Editing a nanobody against ThiS

A phenylalanine in the C-terminal tail of ThiS is the landmark of this site, its ring surrounded by nanobody side chains in the starting model. The target is the thiamine biosynthesis protein ThiS from Alphaproteobacteria, and the binder is a nanobody (VHH). Nothing here is measured: structures and outcomes alike are computed predictions.

Target sequence: MFKKICIVNGNEFQINQTEFHLEDLVDKFMEDKNIKVAVAVNNKLVVKSEWKKKKIFNGDIIEIVQPFFGG

Starting nanobody: QVQLVESGGGVVQAGGSLRLSCAASGSIDSIKAMAWYRQAPGNVRRLVAAISTSDGRTNYEDSVRGRFTISRDNAENTVSLQMNSLKPEDTAIYYCNVQTGSSSTGVAYLSWGQGTQVTVSS

Modelled complex:
Amino acid sequence: MFKKICIVNGNEFQINQTEFHLEDLVDKFMEDKNIKVAVAVNNKLVVKSEWKKKKIFNGDIIEIVQPFFGG
Amino acid sequence: QVQLVESGGGVVQAGGSLRLSCAASGSIDSIKAMAWYRQAPGNVRRLVAAISTSDGRTNYEDSVRGRFTISRDNAENTVSLQMNSLKPEDTAIYYCNVQTGSSSTGVAYLSWGQGTQVTVSS
């Protein structure tokens, strides 16, 4: 059984699922889902409309941060 | 790829001032916005201030508004954060961050500096 780990804001996060998408990760990480965030995977920004379909792989580096300008 | 180097951190008494600088190098023509974030011990990294390279629009976190000023030097691709009336709660590692993008592809990237420590003693 392969151990899958991604890095979220500098911390290791273990992935136990066969398919794990960015939306799932953001949902687990966010305390308040009404707060807007900018999300990057391996330094590339991923727009919210793509979070559900963006697969997360072993070794991916995810940054979940406040956006530069509010909405 | 853009490289970022922060400077200006240090230890200061409450009520004092510091000026942080972040110099960008590399593929600097692609920079669309520059920002400062900070991370206090045990907390997440939070936005402090941002500035757009196209129109100079700024954004500040509420807790620093009126005390901190973000500014950019176009000629040197340097972003600065003037921090006045510092409080112990401003103690954190301050990170420079830039958003880059290609106008032809619309793809955007983030690049981070290594961070500079700011410590405000009472």
């Amino acid at each position: 059984m392969f151990k899958k780990i991604c890095i979220v804001n500098g911390n290791e996060f273990q992935i136990n699922q066969t398919e794990f998408h960015l939306e799932d990760l953001v949902d687990k990480f966010m305390e308040d889902k009404n707060i807007k965030v900018a999300v990057a995977v391996n330094n590339k920004l991923v727009v919210k409309s793509e979070w559900k379909k963006k697969k997360i792989f072993n070794g991916d580096i995810i940054e979940i941060v406040q956006p530069f300008f509010g909405g | 790829q853009v490289q970022l180097v922060e400077s200006g951190g240090g230890v200061v008494q409450a009520g004092g001032s510091l000026r942080l600088s972040c110099a960008a190098s590399g593929s600097i023509d692609s920079i669309k916005a520059m920002a400062w974030y900070r991370q206090a011990p045990g907390n997440v990294r939070r936005l402090v201030a941002a500035i757009s390279t196209s129109d100079g629009r700024t954004n500040y976190e509420d807790s620093v508004r009126g005390r901190f000023t973000i500014s950019r030097d176009n000629a040197e691709n340097t972003v600065s954060l003037q921090m006045n009336s510092l409080k112990p709660e401003d103690t954190a590692i301050y990170y420079c961050n830039v958003q880059t993008g290609s106008s032809s592809t619309g793809v955007a990237y983030l690049s981070w500096g290594q961070g500079t420590q700011v410590t405000v003693s009472s």

Numbering is sequential along each chain, with no antibody scheme applied. The landmark is target F68, which meets binder A33 and A35 in CDR1, A50 in CDR2, N97, Q99 and L110 in CDR3, and Y37 and L47 in the framework. Its neighbor F69 lies against CDR2. CDR3 also runs along the target's N43–L45 loop, making backbone hydrogen bonds to it. All edits are to the binder, and each variant is built on and compared with the current lead, initially the starting design.

1. A35V+S52P makes predicted binding weaker. In the current lead, A35 touches target F68 and S52 touches target F69. The variant has no reliable pose, so its contacts are unknown. Valine may crowd the F68 ring, or proline may strain CDR2.

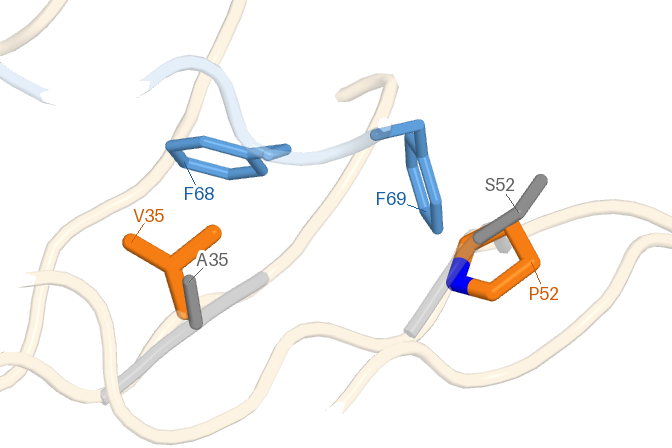
A35V+S52P, overlaid on the earlier design's pose near target F68 and F69, with old side chains gray, new ones orange and target residues blue. Only one of the repeated predictions is pictured each time, with dashes for its possible hydrogen bonds; the discussion ignores those that don't recur across predictions.

2. R57E+V107L is computed to be unfavorable. R57 in CDR2 lies against target F69, and V107 in CDR3 against target K44. Glutamate is shorter than arginine and generally a poorer partner for an aromatic face, but the complex is too uncertain to show which edit matters.

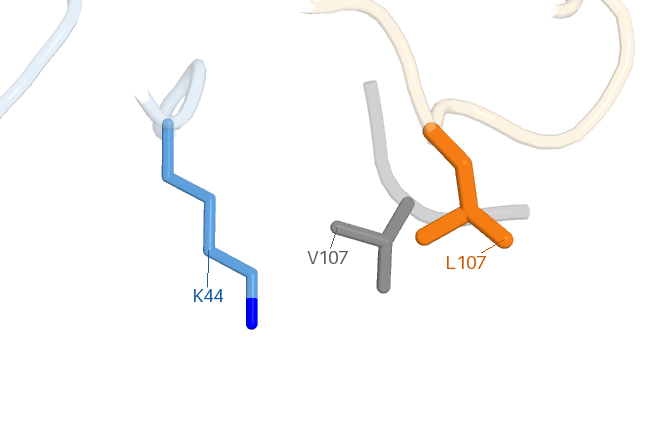
V107L beside target K44.

3. A33L+L110R is predicted to diminish binding sharply. A33 borders target F68, while L110 sits among target A40, L45 and F68 and bonds to N43 through its backbone. No dependable pose emerges. Burying a charge among those nonpolar groups is a plausible cost, as is added bulk at 33.

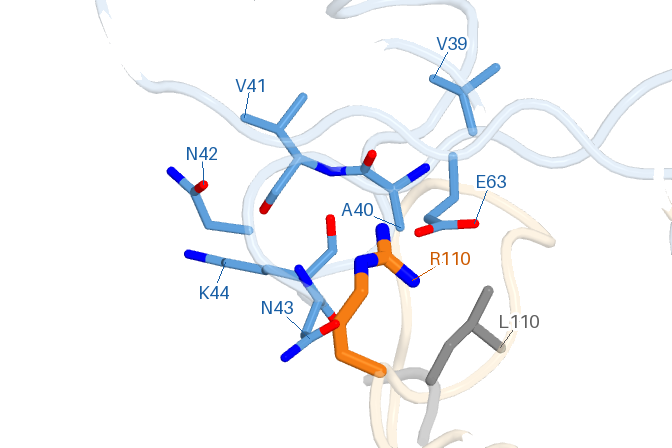
L110R, overlaid on the earlier design's pose, with target V39 through K44 and E63.

4. With A33L+I51L+Y109H, predicted binding is weaker. Besides the contact of A33 with target F68, the edits involve I51, which only grazes target F69, and Y109, which rests against target N43 and K44. Histidine offers that loop a smaller ring, though the variant's placement is too doubtful to test this explanation.

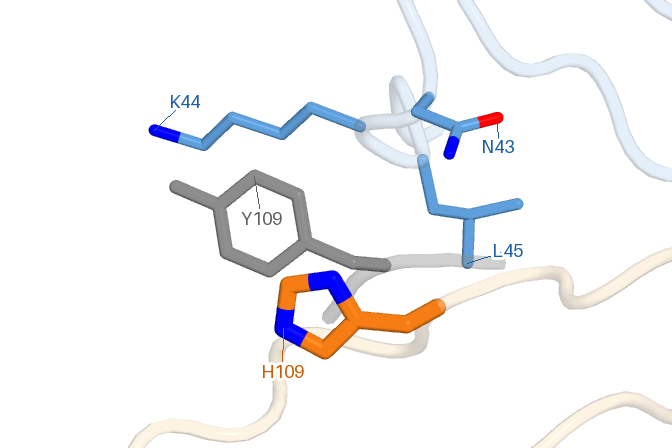
Y109H with target N43, K44 and L45.

5. V107N+A108Q is predicted to boost binding. In CDR3, N107 touches target K44 as valine did, and Q108 retains both the contact and the backbone hydrogen bond with target L45. Elsewhere, framework W112 gains a hydrogen bond to target E63. Polar side chains may suit this lysine-bearing edge, or the loop may settle differently; neither edit can be credited alone. Both are carried forward in the current lead.

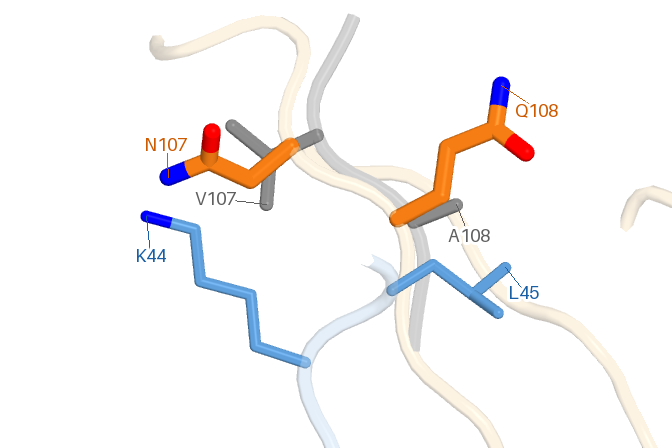
A108Q and V107N beside target K44 and L45.

6. R57W+Y109F is computed to be strongly unfavorable. The pair replaces the flexible arginine at target F69 with a bulky ring and removes the tyrosine hydroxyl near target N43 and K44. Even the second change, though conservative, could matter beside polar residues, but there is no trustworthy pose to inspect.

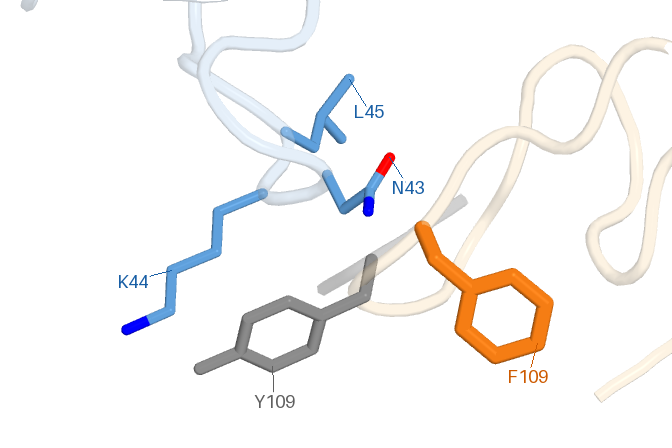
Y109F with target N43, K44 and L45.

7. A33V+I51L+S52N gives weaker predicted binding. V33 still touches target F68 and now reaches F69 as well. L51 remains marginal to F69, and N52 meets that ring as serine did. The contacts do not explain the decline, and reaching more of the target evidently does not guarantee a better design.

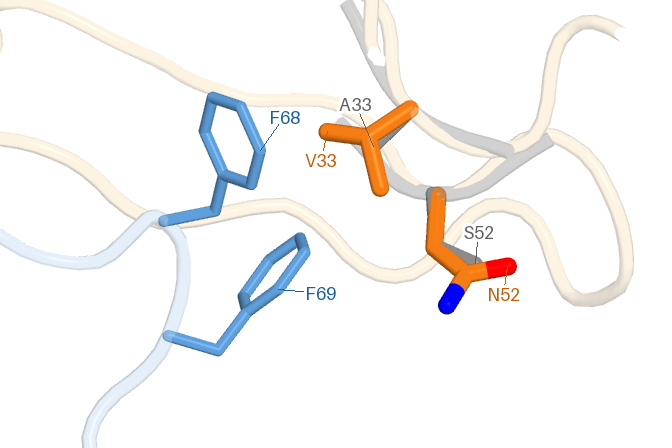
A33V and S52N beside target F68 and F69.

8. A50P+N59R is predicted to diminish binding. In CDR2, P50 keeps alanine's contacts with target F68 and F69. R59 preserves the hydrogen bond to the F68 backbone and adds one to the backbone of target P67, but loses asparagine's packing against F69. That loss, or strain from proline, may outweigh the new bond.

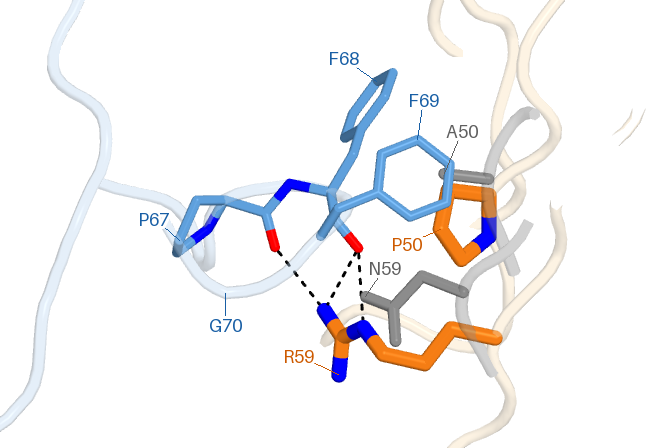
N59R and A50P with target P67, F68, F69 and G70.

9. For G101V+L110F, predicted binding is stronger. Position 101 in CDR3 has no persistent target contact before or after. In the current lead L110 touches target L45 and F68; F110 keeps these, extends to target A40 and V65, and preserves the backbone bond to N43. The larger ring probably fills this nonpolar patch more fully, although valine could also help by restricting the loop. Both edits join the current lead.

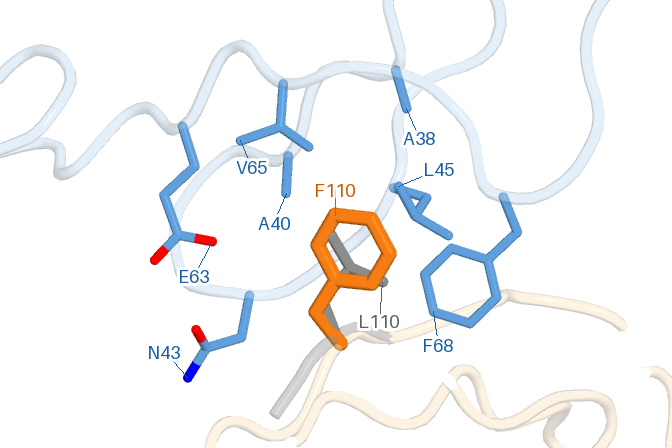
L110F among target A38, A40, N43, L45, E63, V65 and F68.

10. G106P+Q108L+Y109R is computed to be highly unfavorable. G106 has no lasting target contact, but Q108 and Y109 line the target's N43–L45 loop. The variant cannot be placed with confidence. Proline might distort this stretch of CDR3, and arginine would bring a positive charge near target K44.

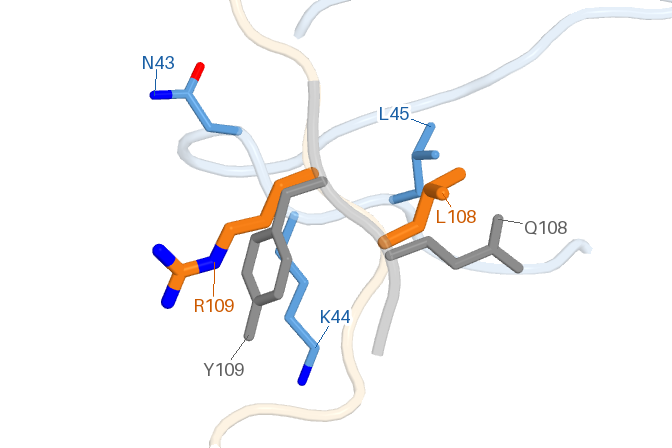
Q108L and Y109R, overlaid on the earlier design's pose, with target N43, K44 and L45.

11. A33L+V98Q+Y109V leaves predicted binding much weaker. A33 touches target F68, V98 only brushes it, and Y109 covers target N43 and K44. As with the earlier A33L variants, no reliable pose is found. Crowding at F68 is one possible cause, and loss of the broad tyrosine ring is another.

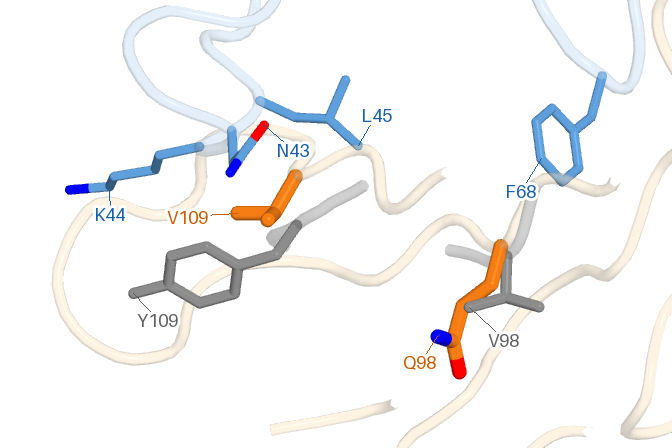
Y109V and V98Q, overlaid on the earlier design's pose, with target N43, K44, L45 and F68.

12. Y109E+F110T is predicted to diminish binding greatly. E109 makes only glancing contact with the target loop where tyrosine lay, despite a charge that might complement K44. T110 keeps the backbone bond to target N43 and touches that residue, but gives up A40, L45, V65 and F68. The backbone bond apparently cannot make up for the lost side-chain packing.

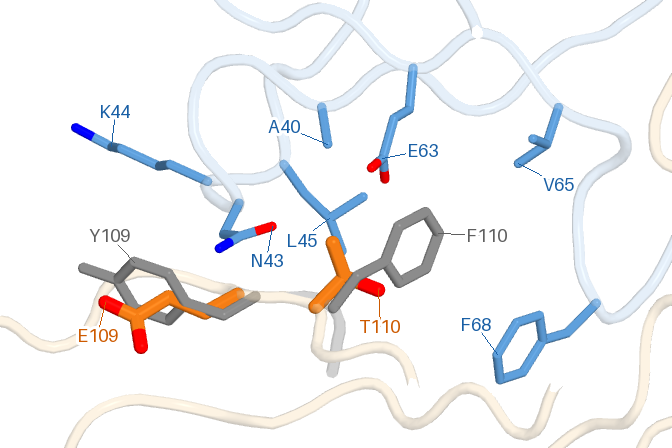
F110T and Y109E with target A40, N43, K44, L45, E63, V65 and F68.

13. S54A+Q99I+S103R is computed to be favorable. Positions 54 in CDR2 and 103 in CDR3 make no consistent target contact in either form. Q99 touched target L45 and F68, whereas I99 touches only F68. A nonpolar side chain may suit that ring better than an amide, though indirect effects of the other edits cannot be excluded. All three pass into the current lead.

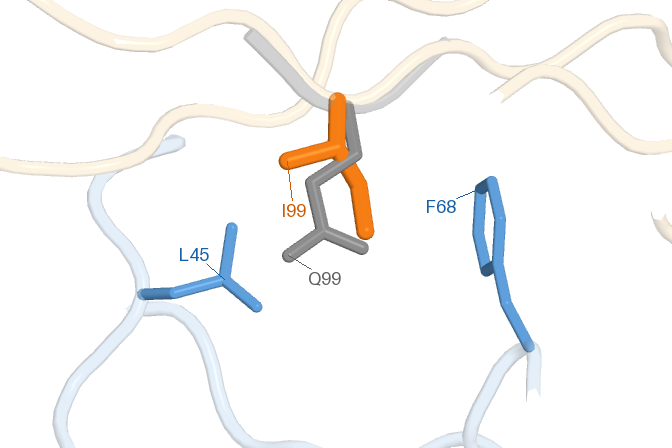
Q99I beside target L45 and F68.

14. With N107V+F110L, predicted binding is far weaker. Both edits restore starting residues. V107 still meets target K44, and L110 retains target A40, L45 and F68 and the backbone bond to N43, but does not reach V65. This supports the idea that the larger ring fits better, without separating it from the change at 107.

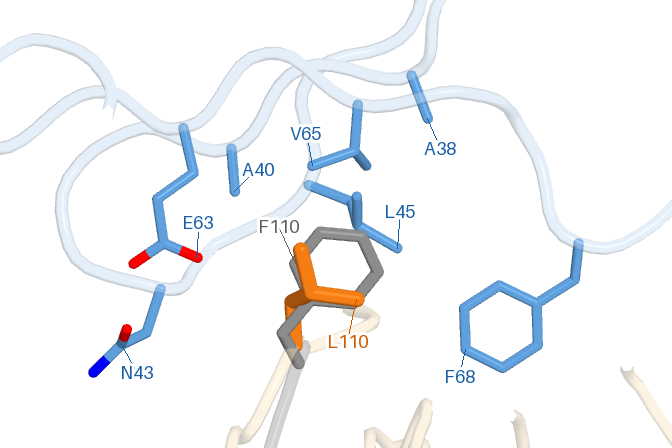
F110L among target A38, A40, N43, L45, E63, V65 and F68.

15. Q108A+Y109R is predicted to diminish binding markedly. Alanine at 108 bonded to the target L45 backbone in the starting design, so it is compatible with that pairing. Suspicion falls more on arginine replacing tyrosine beside target N43 and K44, but the pose is unresolved and either edit could contribute.

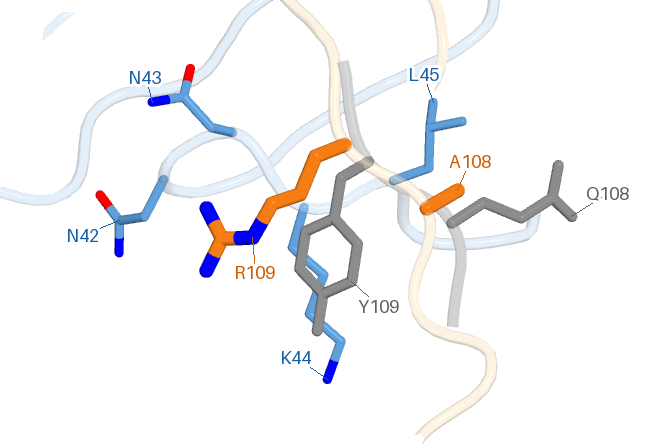
Q108A and Y109R with target N42, N43, K44 and L45.

16. R57H+N97L+Y109W is computed to be very unfavorable. H57 stays against target F69 and W109 against target N43 and K44, but L97 only skims F68, which asparagine contacted well. Binder A35 also loses F68, F110 loses target V65, and A33 picks up F69. The target's tail seems to shift in its seat, so a greasier neighbor for F68 is not necessarily a better one.

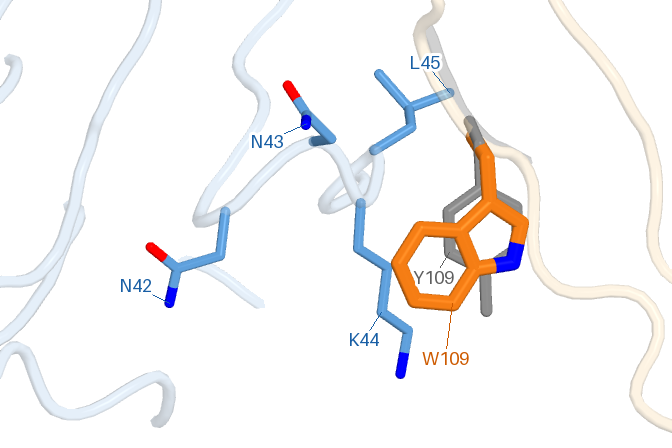
Y109W with target N42, N43, K44 and L45.

17. I99Q+N107V+F110L makes predicted binding much weaker. Q99 regains target L45 alongside F68, and V107 keeps K44. L110 holds L45, F68 and the backbone bond to N43 but loses target A40 and V65, while binder W112 loses both its packing and its hydrogen bond with target E63. Together, these reversions appear to loosen the hold on the target's strands.

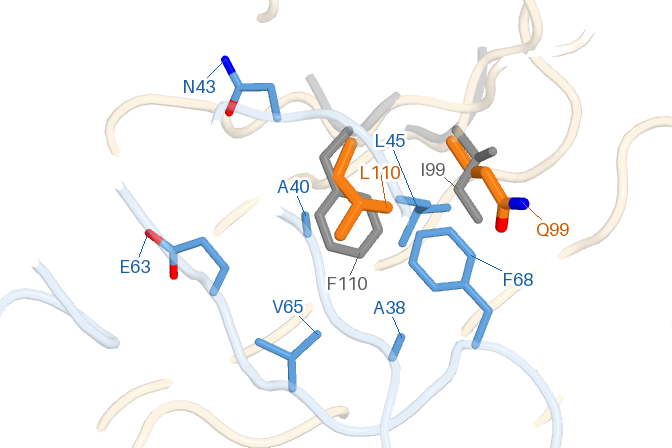
F110L and I99Q with target A38, A40, N43, L45, E63, V65 and F68.

18. S52Y+I99N is predicted to diminish binding substantially. Y52 touches target F69 as serine did, but binder R57 no longer reaches that ring, perhaps displaced by the tyrosine. N99 still meets target F68, now with a polar amide in place of a hydrocarbon. Either change could account for the decline.

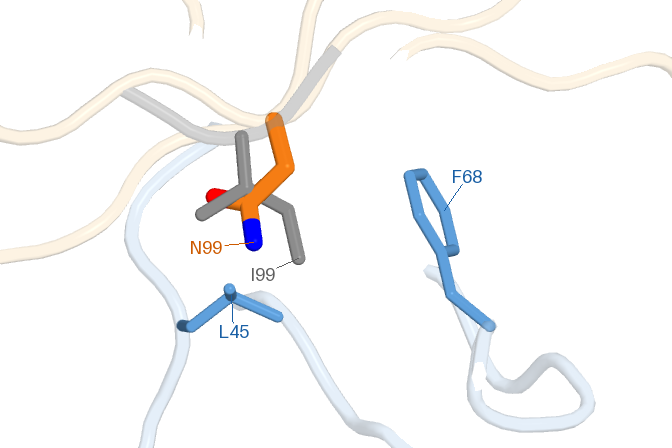
I99N beside target L45 and F68.

The best design overall is variant 13, which carries S54A+Q99I+G101V+S103R+V107N+A108Q+L110F. Its predicted binding is far stronger than that of the start, and its interface is modelled with confidence.

Final nanobody: QVQLVESGGGVVQAGGSLRLSCAASGSIDSIKAMAWYRQAPGNVRRLVAAISTADGRTNYEDSVRGRFTISRDNAENTVSLQMNSLKPEDTAIYYCNVITVSRSTGNQYFSWGQGTQVTVSS

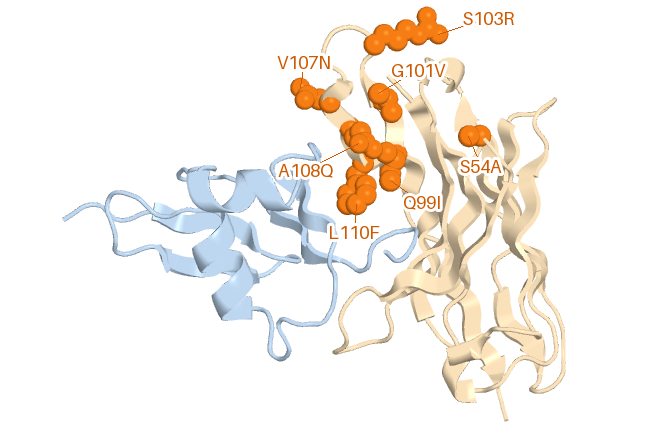
The whole final complex, with the target pale blue, the binder pale orange and side chains that differ from the start as orange spheres.

For this target, the predictions favor a close-fitting seat for F68 and F69. It is formed by small binder residues at 33, 35, 50 and 52, together with R57, N97 and a nonpolar I99. Binder Y37, L47 and N59 secure the tail through hydrogen bonds to the backbone of target Q66 and F68. In CDR3, they favor a large hydrophobic ring at 110 spanning target A40, L45, V65 and F68, tyrosine at 109 against N43 and K44, and polar amides at 107 and 108. The backbone bonds from binder 108 and 110 to target L45 and N43 are worth preserving, as is the bond from binder W112 to target E63.

The predictions disfavor variants with more bulk at binder 33, 35 or 52, proline at 50, 52 or 106, a smaller or charged residue at 110, or any tested replacement of R57 or Y109. Because every edit is tested in combination, these preferences are inferences about individual positions, and all remain to be checked by experiment.